A phenylalanine, its aromatic ring set on a helix among charged, polar and oily neighbours, marks the site considered here on a peptidase C39 domain-containing protein from Pasteurellaceae. The binder is a nanobody. All structures and outcomes are computed, reflecting a model's assessment of the interface and not a measurement.

Target sequence: MKALQQGELDCLCGIYSIINAVYFVSNKKIKRKPLFNQLLLAYMNNWSIYDLLTNGLDLNQMKYLLNHTVKIHKQIKIEHPNIRLHSKIPSLISSHLKKQSNAIVLFSTNYHWSLIKGYDNEKLSLFDSCGINTIKISEILPNSLFYISFLPKE

Starting nanobody: EVQLVESGGGLVQPGGSLRLSCAASGFTDNIAFMGWFRQAPGQEREFVALIVVKIGRTDYSDSARGRFTISRDNAKNTVYLQMNSLKPEDTGVYFCAAIEGKLGPRPRRSTYWGQGTQVTVSS

Folding the sequences together gives this model.
């Protein structure tokens, strides 16, 4: 049993990144609070809420919740590229963000999940749940990238 | 600002029951979780129970599961911990916690703690 220190019950950056990404690419049409509750329900079918609050999401849990998000909202498209070379990350981010004005990239560092909404002048523009704006491309874990966009109606 | 006041602690014999209450003031729609933690003398604070405010689903530590029940009264902004079959190892200070969900473009995360209520289980 791990002892809990006060103020450490806030490892929700992964879930916030999902709901913020969906809100962003849908141009605010998909509301965050209902999706947050739906994702918590999906998470609790398999895992402990206490573990979420203390440890956050791992990659398998992120994949599970993203798949669930697409099942709920069919217009959300998510791609998970198999990136082996870190040097490919800048061009892949740029390519995805140019697909449409409301495309976004979900990623992780060793410590944090976040979102890239833009890439200009070699600098990332983040849509971060904690207000962080100083993450370098070198800190991005290559296999953590998820490309999120919103499909037009049929 | 959220403020939490615990009550209902006391001295009880092994096998007995207690009901803790946590009255919240300043409670906002941003509070996503509420829960109970405890700290025994000479030990670290440990998880006891959590409730997801909007959903009502609960989670418990292994030591609490089956004996303790967390519940919430929305009308009174109060969270309860019903403790049954109490054991001497349940002795400690019980803290209420409220945890904000960071919703919106620039959410704030805060964990709010009460000052605690003493529970003593002694034969």
């Amino acid at each position: 049993m791990k002892a809990l220190q006060q103020g450490e019950l806030d490892c929700l950056c992964g879930i916030y990144s999902i709901i913020n990404a969906v809100y962003f690419v849908s141009n605010k049409k998909i509301k965050r609070k209902p999706l947050f509750n739906q994702l918590l329900l999906a998470y609790m079918n398999n895992w402990s809420i206490y573990d979420l609050l203390t440890n956050g999401l791992d990659l398998n849990q992120m994949k599970y919740l993203l798949n669930h998000t697409v099942k709920i909202h069919k217009q959300i498209k998510i791609e998970h590229p198999n990136i082996r070379l870190h040097s490919k990350i800048p061009s892949l981010i740029s390519s995805h963000l140019k697909k449409q004005s409301n495309a976004i990239v979900l990623f992780s560092t060793n410590y944090h999940w976040s979102l890239i909404k833009g890439y200009d002048n070699e600098k990332l523009s983040l849509f971060d749940s904690c207000g962080i704006n100083t993450i370098k491309i070198s800190e991005i874990l290559p296999n953590s990238l998820f490309y999120i966009s919103f499909l037009p109606k049929e | 600002e959220v403020q939490l006041v615990e009550s209902g602690g006391g001295l009880v014999q092994p096998g007995g029951s207690l009901r803790l209450s946590c009255a919240a003031s300043g409670f906002t729609d941003n509070i996503a979780f509420m829960g109970w933690f405890r700290q025994a003398p000479g030990q670290e604070r440990e998880f006891v129970a959590l409730i997801v405010v909007k959903i009502g689903r609960t989670d418990y530590s292994d030591s609490a599961r089956g004996r303790f029940t967390i519940s919430r009264d929305n009308a009174k902004n109060t969270v309860y911990l019903q403790m049954n079959s109490l054991k001497p190892e349940d002795t400690g200070v019980y803290f209420c916690a409220a945890i904000e969900g960071k919703l919106g473009p620039r959410p704030r995360r805060s964990t709010y703690w009460g000052q605690g209520t003493q529970v003593t289980v002694s034969s």

Residues are numbered sequentially along each chain, not by an antibody scheme. Each step makes one swap in the baseline, the best nanobody so far.

What does Arg109Leu do in CDR3, the nanobody's third binding loop? Arg109 has no contacts to read, because the model cannot place the starting design reliably. Predicted binding is far stronger, and the swap enters the baseline. Leu109 rests against the target's Asp10 and Leu12, and its backbone hydrogen-bonds to Asp10. A hydrophobic side chain probably suits the surface around Leu12 better than a long, charged one.

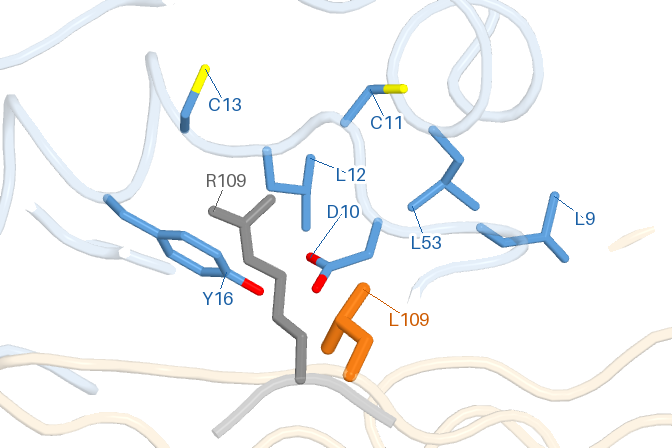
Arg109Leu, with the old side chain gray, the new one orange, and target residues including Asp10 and Leu12 blue. Throughout, dashed lines are the polar contacts of just the one model drawn; a bond that most other predictions lack is treated as absent in the text.

How does Thr111Val fare, where CDR3's threonine only grazes the target's Glu8 and Leu9? It is predicted to weaken binding, so threonine stays. Valine merely brushes target Leu4, while the binder's Pro105 and Arg106 lose contacts with Asn20, Phe127 and Ser129. The cost may come from a shift elsewhere in the loop.

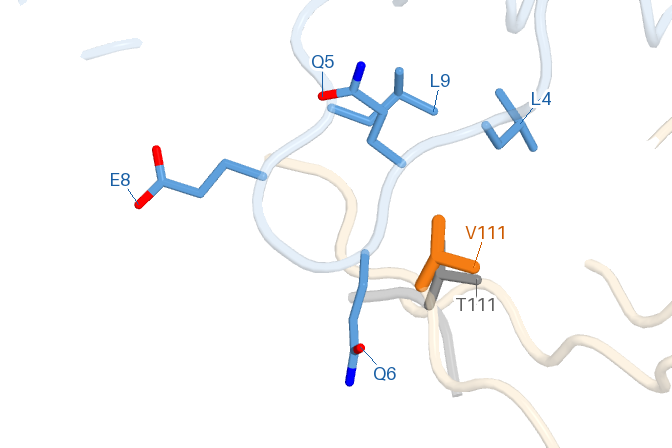
Thr111Val beside target Leu4, Glu8 and Leu9.

What follows when Lys54Asp reverses a charge in CDR2? The lysine scarcely reaches the target's Asn37. This swap is expected to enhance affinity and is carried forward. Asp54 forms a salt bridge with target Lys33 and a hydrogen bond to Asn37, and the binder's Leu50 and Ile55 gain contacts with Tyr50 and Leu40. An acid plausibly makes a better neighbour for Lys33 than another positive charge does.

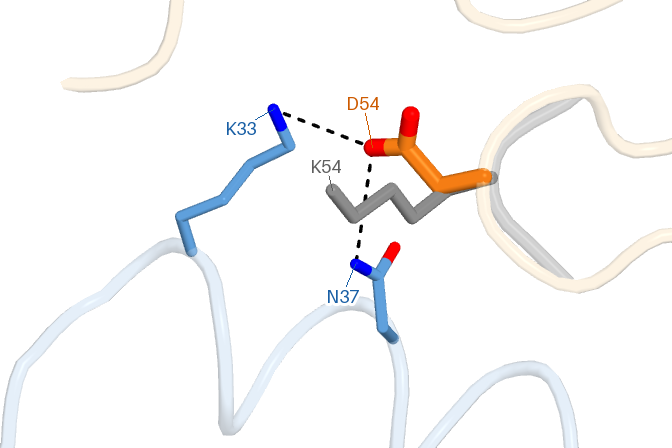
Lys54Asp with target Lys33 and Asn37.

What happens with Phe33Asp in CDR1, whose ring lies against the target's Leu40, Ile49 and Leu53? The variant is far less likely to bind, by the model, and is dropped. It no longer has a dependable placement on the target. A small, charged group presumably cannot cover this hydrophobic patch, and stripping water from it would be costly.

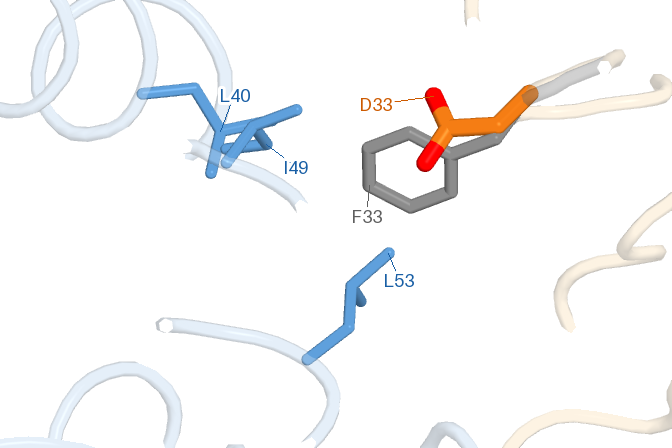
Phe33Asp, laid onto the earlier design's pose, with target Leu40, Ile49 and Leu53.

How does Asp54Leu compare with the baseline, where the aspartate pairs with target Lys33 and Asn37? Predicted binding is weaker, and Asp54 remains. Leucine only skims those residues, and contacts with target Tyr50 and Leu41 are lost, although CDR3 gains others. It seems to give up the polar bonds without offering much packing in return.

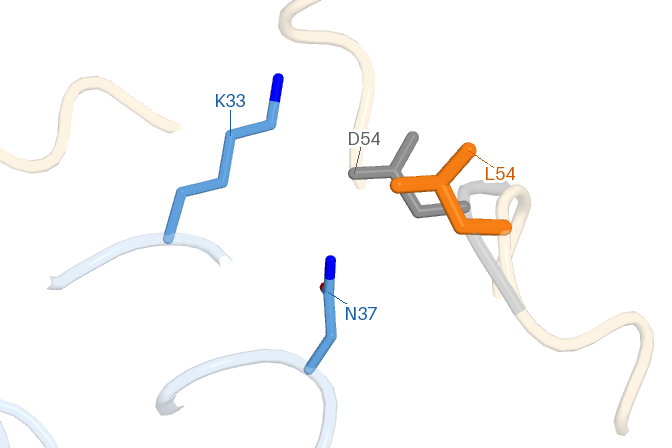
Asp54Leu facing target Lys33 and Asn37.

What does Thr111Val do now that the baseline carries Asp54 and the threonine sits against target Leu9? This time predicted binding is about the same, and the swap is not kept. Valine also meets Leu9, while the binder's Leu50 parts from target Tyr50. The effect of a swap apparently depends on the surrounding design.

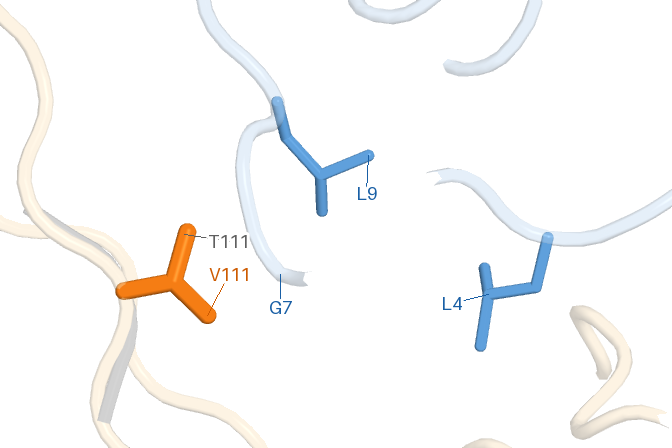
Thr111Val near target Leu4, Gly7 and Leu9.

Does moving a side-chain branch matter, as Ile99Leu does in CDR3? The isoleucine touches target Leu9. Expected affinity hardly changes, so Ile99 stays. Leucine keeps that contact and also reaches target Leu53, suggesting that either hydrophobic shape fits. Added contacts need not mean stronger predicted binding.

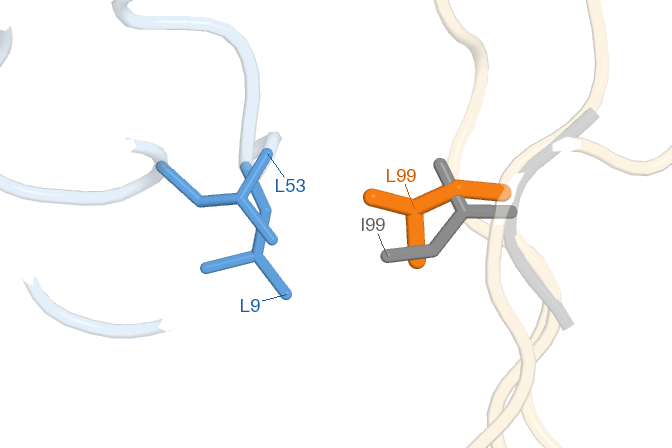
Ile99Leu with target Leu9 and Leu53.

What comes of Tyr112Trp, at a CDR3 position with no consistent target contact? By the model, the variant is about as likely to bind, and the baseline stands. The larger ring reaches Ala3 near the start of the target chain, a contact that may be too peripheral to matter.

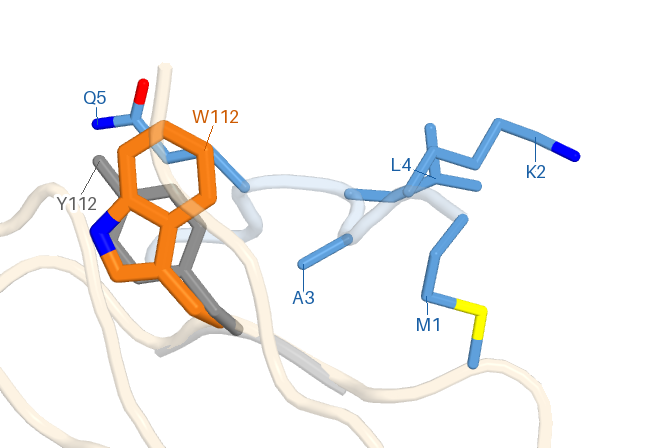
Tyr112Trp alongside target Met1 through Gln5.

How does the design respond to Arg57Lys in CDR2, where arginine lies along target Leu41 and Met44? Predicted binding holds level, and arginine is retained. Lysine leans on the same residues, probably because both side chains offer a stretch of hydrocarbon beneath the charged tip.

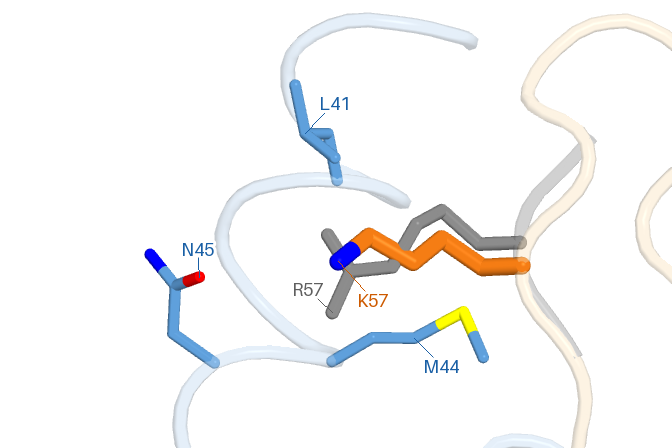
Arg57Lys with target Leu41, Met44 and Asn45.

What is the effect of Asp59Asn, which removes a CDR2 charge but keeps the shape? The aspartate nestles against target Ser48 and Ile49, hydrogen-bonding to Ser48 and to the backbone of Ile49 and Tyr50. The swap is expected to reduce affinity and is set aside. Asparagine keeps all these contacts, though the binder's Ile55 loses touch with target Leu40. A charged carboxylate may accept these hydrogen bonds more strongly than a neutral amide.

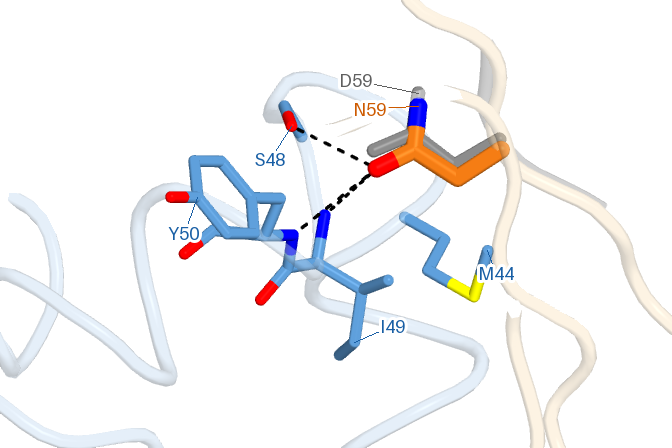
Asp59Asn beside target Ser48, Ile49 and Tyr50.

And Asp59Phe, which puts a ring where aspartate bonds to target Ser48, Ile49 and Tyr50? Predicted binding is much weaker, so Asp59 stays. The model finds no reliable arrangement for this complex. The ring cannot make those hydrogen bonds and may also be too bulky for the space.

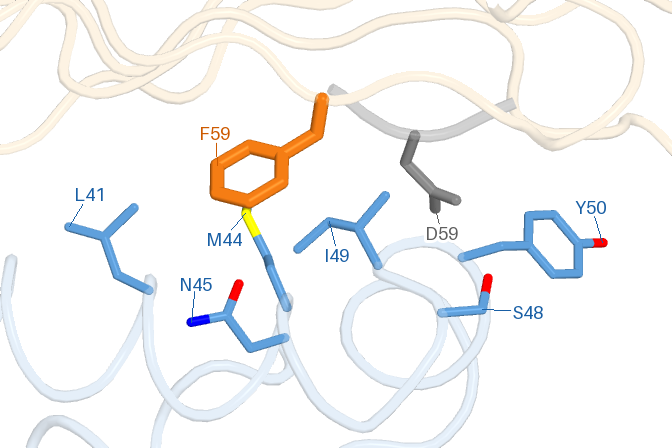
Asp59Phe among target Met44, Ser48, Ile49 and Tyr50.

What does Leu109Met change, given that leucine contacts target Asp10 and Leu12? The step leaves expected affinity essentially unchanged, and leucine remains. Methionine preserves both the packing and the backbone hydrogen bond to Asp10. The position appears to need hydrophobic character more than one exact shape.

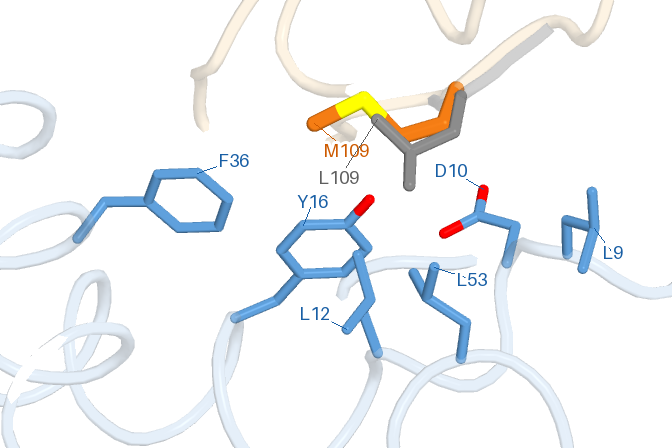
Leu109Met near target Leu9, Asp10, Leu12 and Tyr16.

How does Asp54Trp turn out, replacing the partner of target Lys33 and Asn37 with a large aromatic group? Binding is predicted to be about as strong, and the baseline keeps aspartate. Tryptophan loses the polar bonds but spreads across target Lys33, Phe36 and Asn37. This broad packing, which leucine did not achieve, may make up the difference.

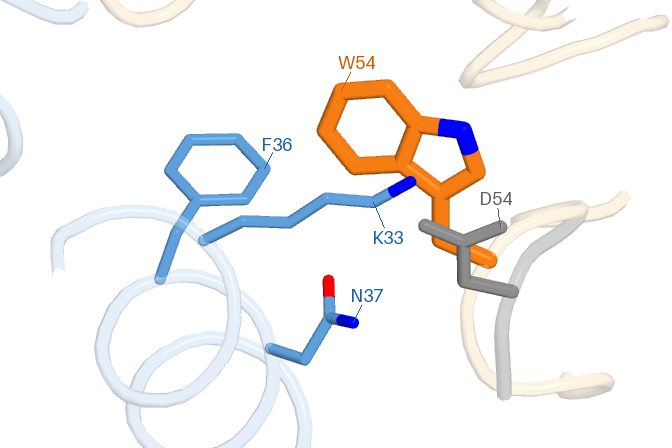
Asp54Trp with target Lys33, Phe36 and Asn37.

What happens when Gly101Val adds a side chain to CDR3, where glycine makes no lasting target contact? The swap is predicted to strengthen binding and joins the baseline. Val101 settles against target Tyr16 and Phe36, and the binder's Ala32 and Phe33 now meet Phe36 too. Covering these aromatic rings seems to outweigh the loss of backbone hydrogen bonds from the binder's Pro105 and Leu109.

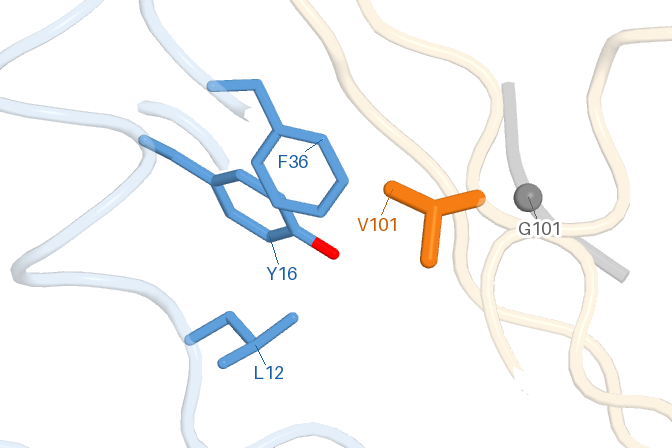
Gly101Val among target Leu12, Tyr16 and Phe36.

Does the length of the acid matter in Asp54Glu? Aspartate forms a salt bridge with target Lys33 and both touches and hydrogen-bonds to Asn37. Predicted binding is much the same, so the swap is not adopted. Glutamate keeps the salt bridge and packing but drops the hydrogen bond, which suggests that this bond is dispensable.

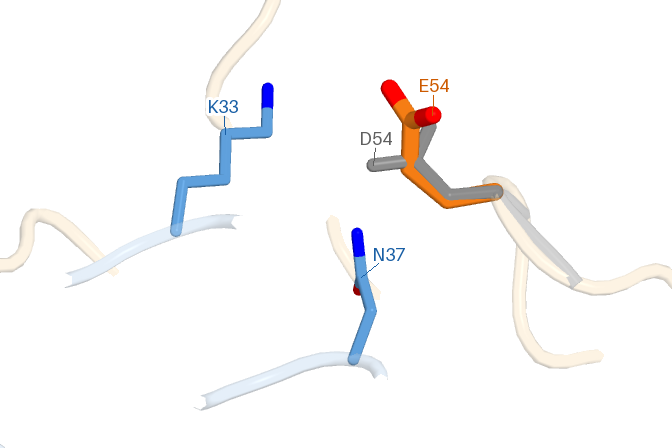
Asp54Glu facing target Lys33 and Asn37.

The best design overall carries Arg109Leu, Lys54Asp and Gly101Val. The model places it confidently and predicts far stronger binding than for the start.

Final nanobody: EVQLVESGGGLVQPGGSLRLSCAASGFTDNIAFMGWFRQAPGQEREFVALIVVDIGRTDYSDSARGRFTISRDNAKNTVYLQMNSLKPEDTGVYFCAAIEVKLGPRPRLSTYWGQGTQVTVSS

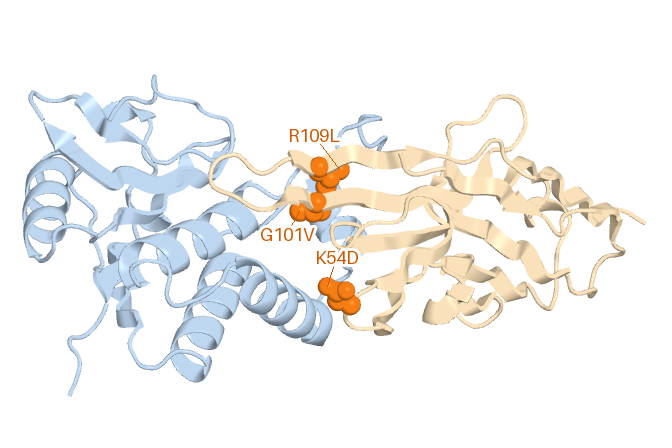
The whole final complex, with the target pale blue, the binder pale orange, and side chains that differ from the start as orange spheres.

Against this target, the predictions favor hydrophobic cover supported by well-placed acids. The binder's Phe33 supplies a ring for the patch formed by target Phe36, Leu40, Ile49 and Leu53. In CDR3, valine at 101 suits target Tyr16 and Phe36, and leucine or methionine at 109 suits the surface around target Asp10. In CDR2, aspartate is preferred at 59, facing target Ser48 and the adjoining backbone. Position 54 does best with an acid to pair with target Lys33, or a tryptophan broad enough to pack there. Binder positions 57, 99 and 112 tolerate the conservative swaps tried.

The predictions argue most strongly against aspartate at binder position 33, arginine at 109 and phenylalanine at 59. They also disfavor asparagine at 59 and lysine or leucine at 54, while valine at 111 is neutral at best.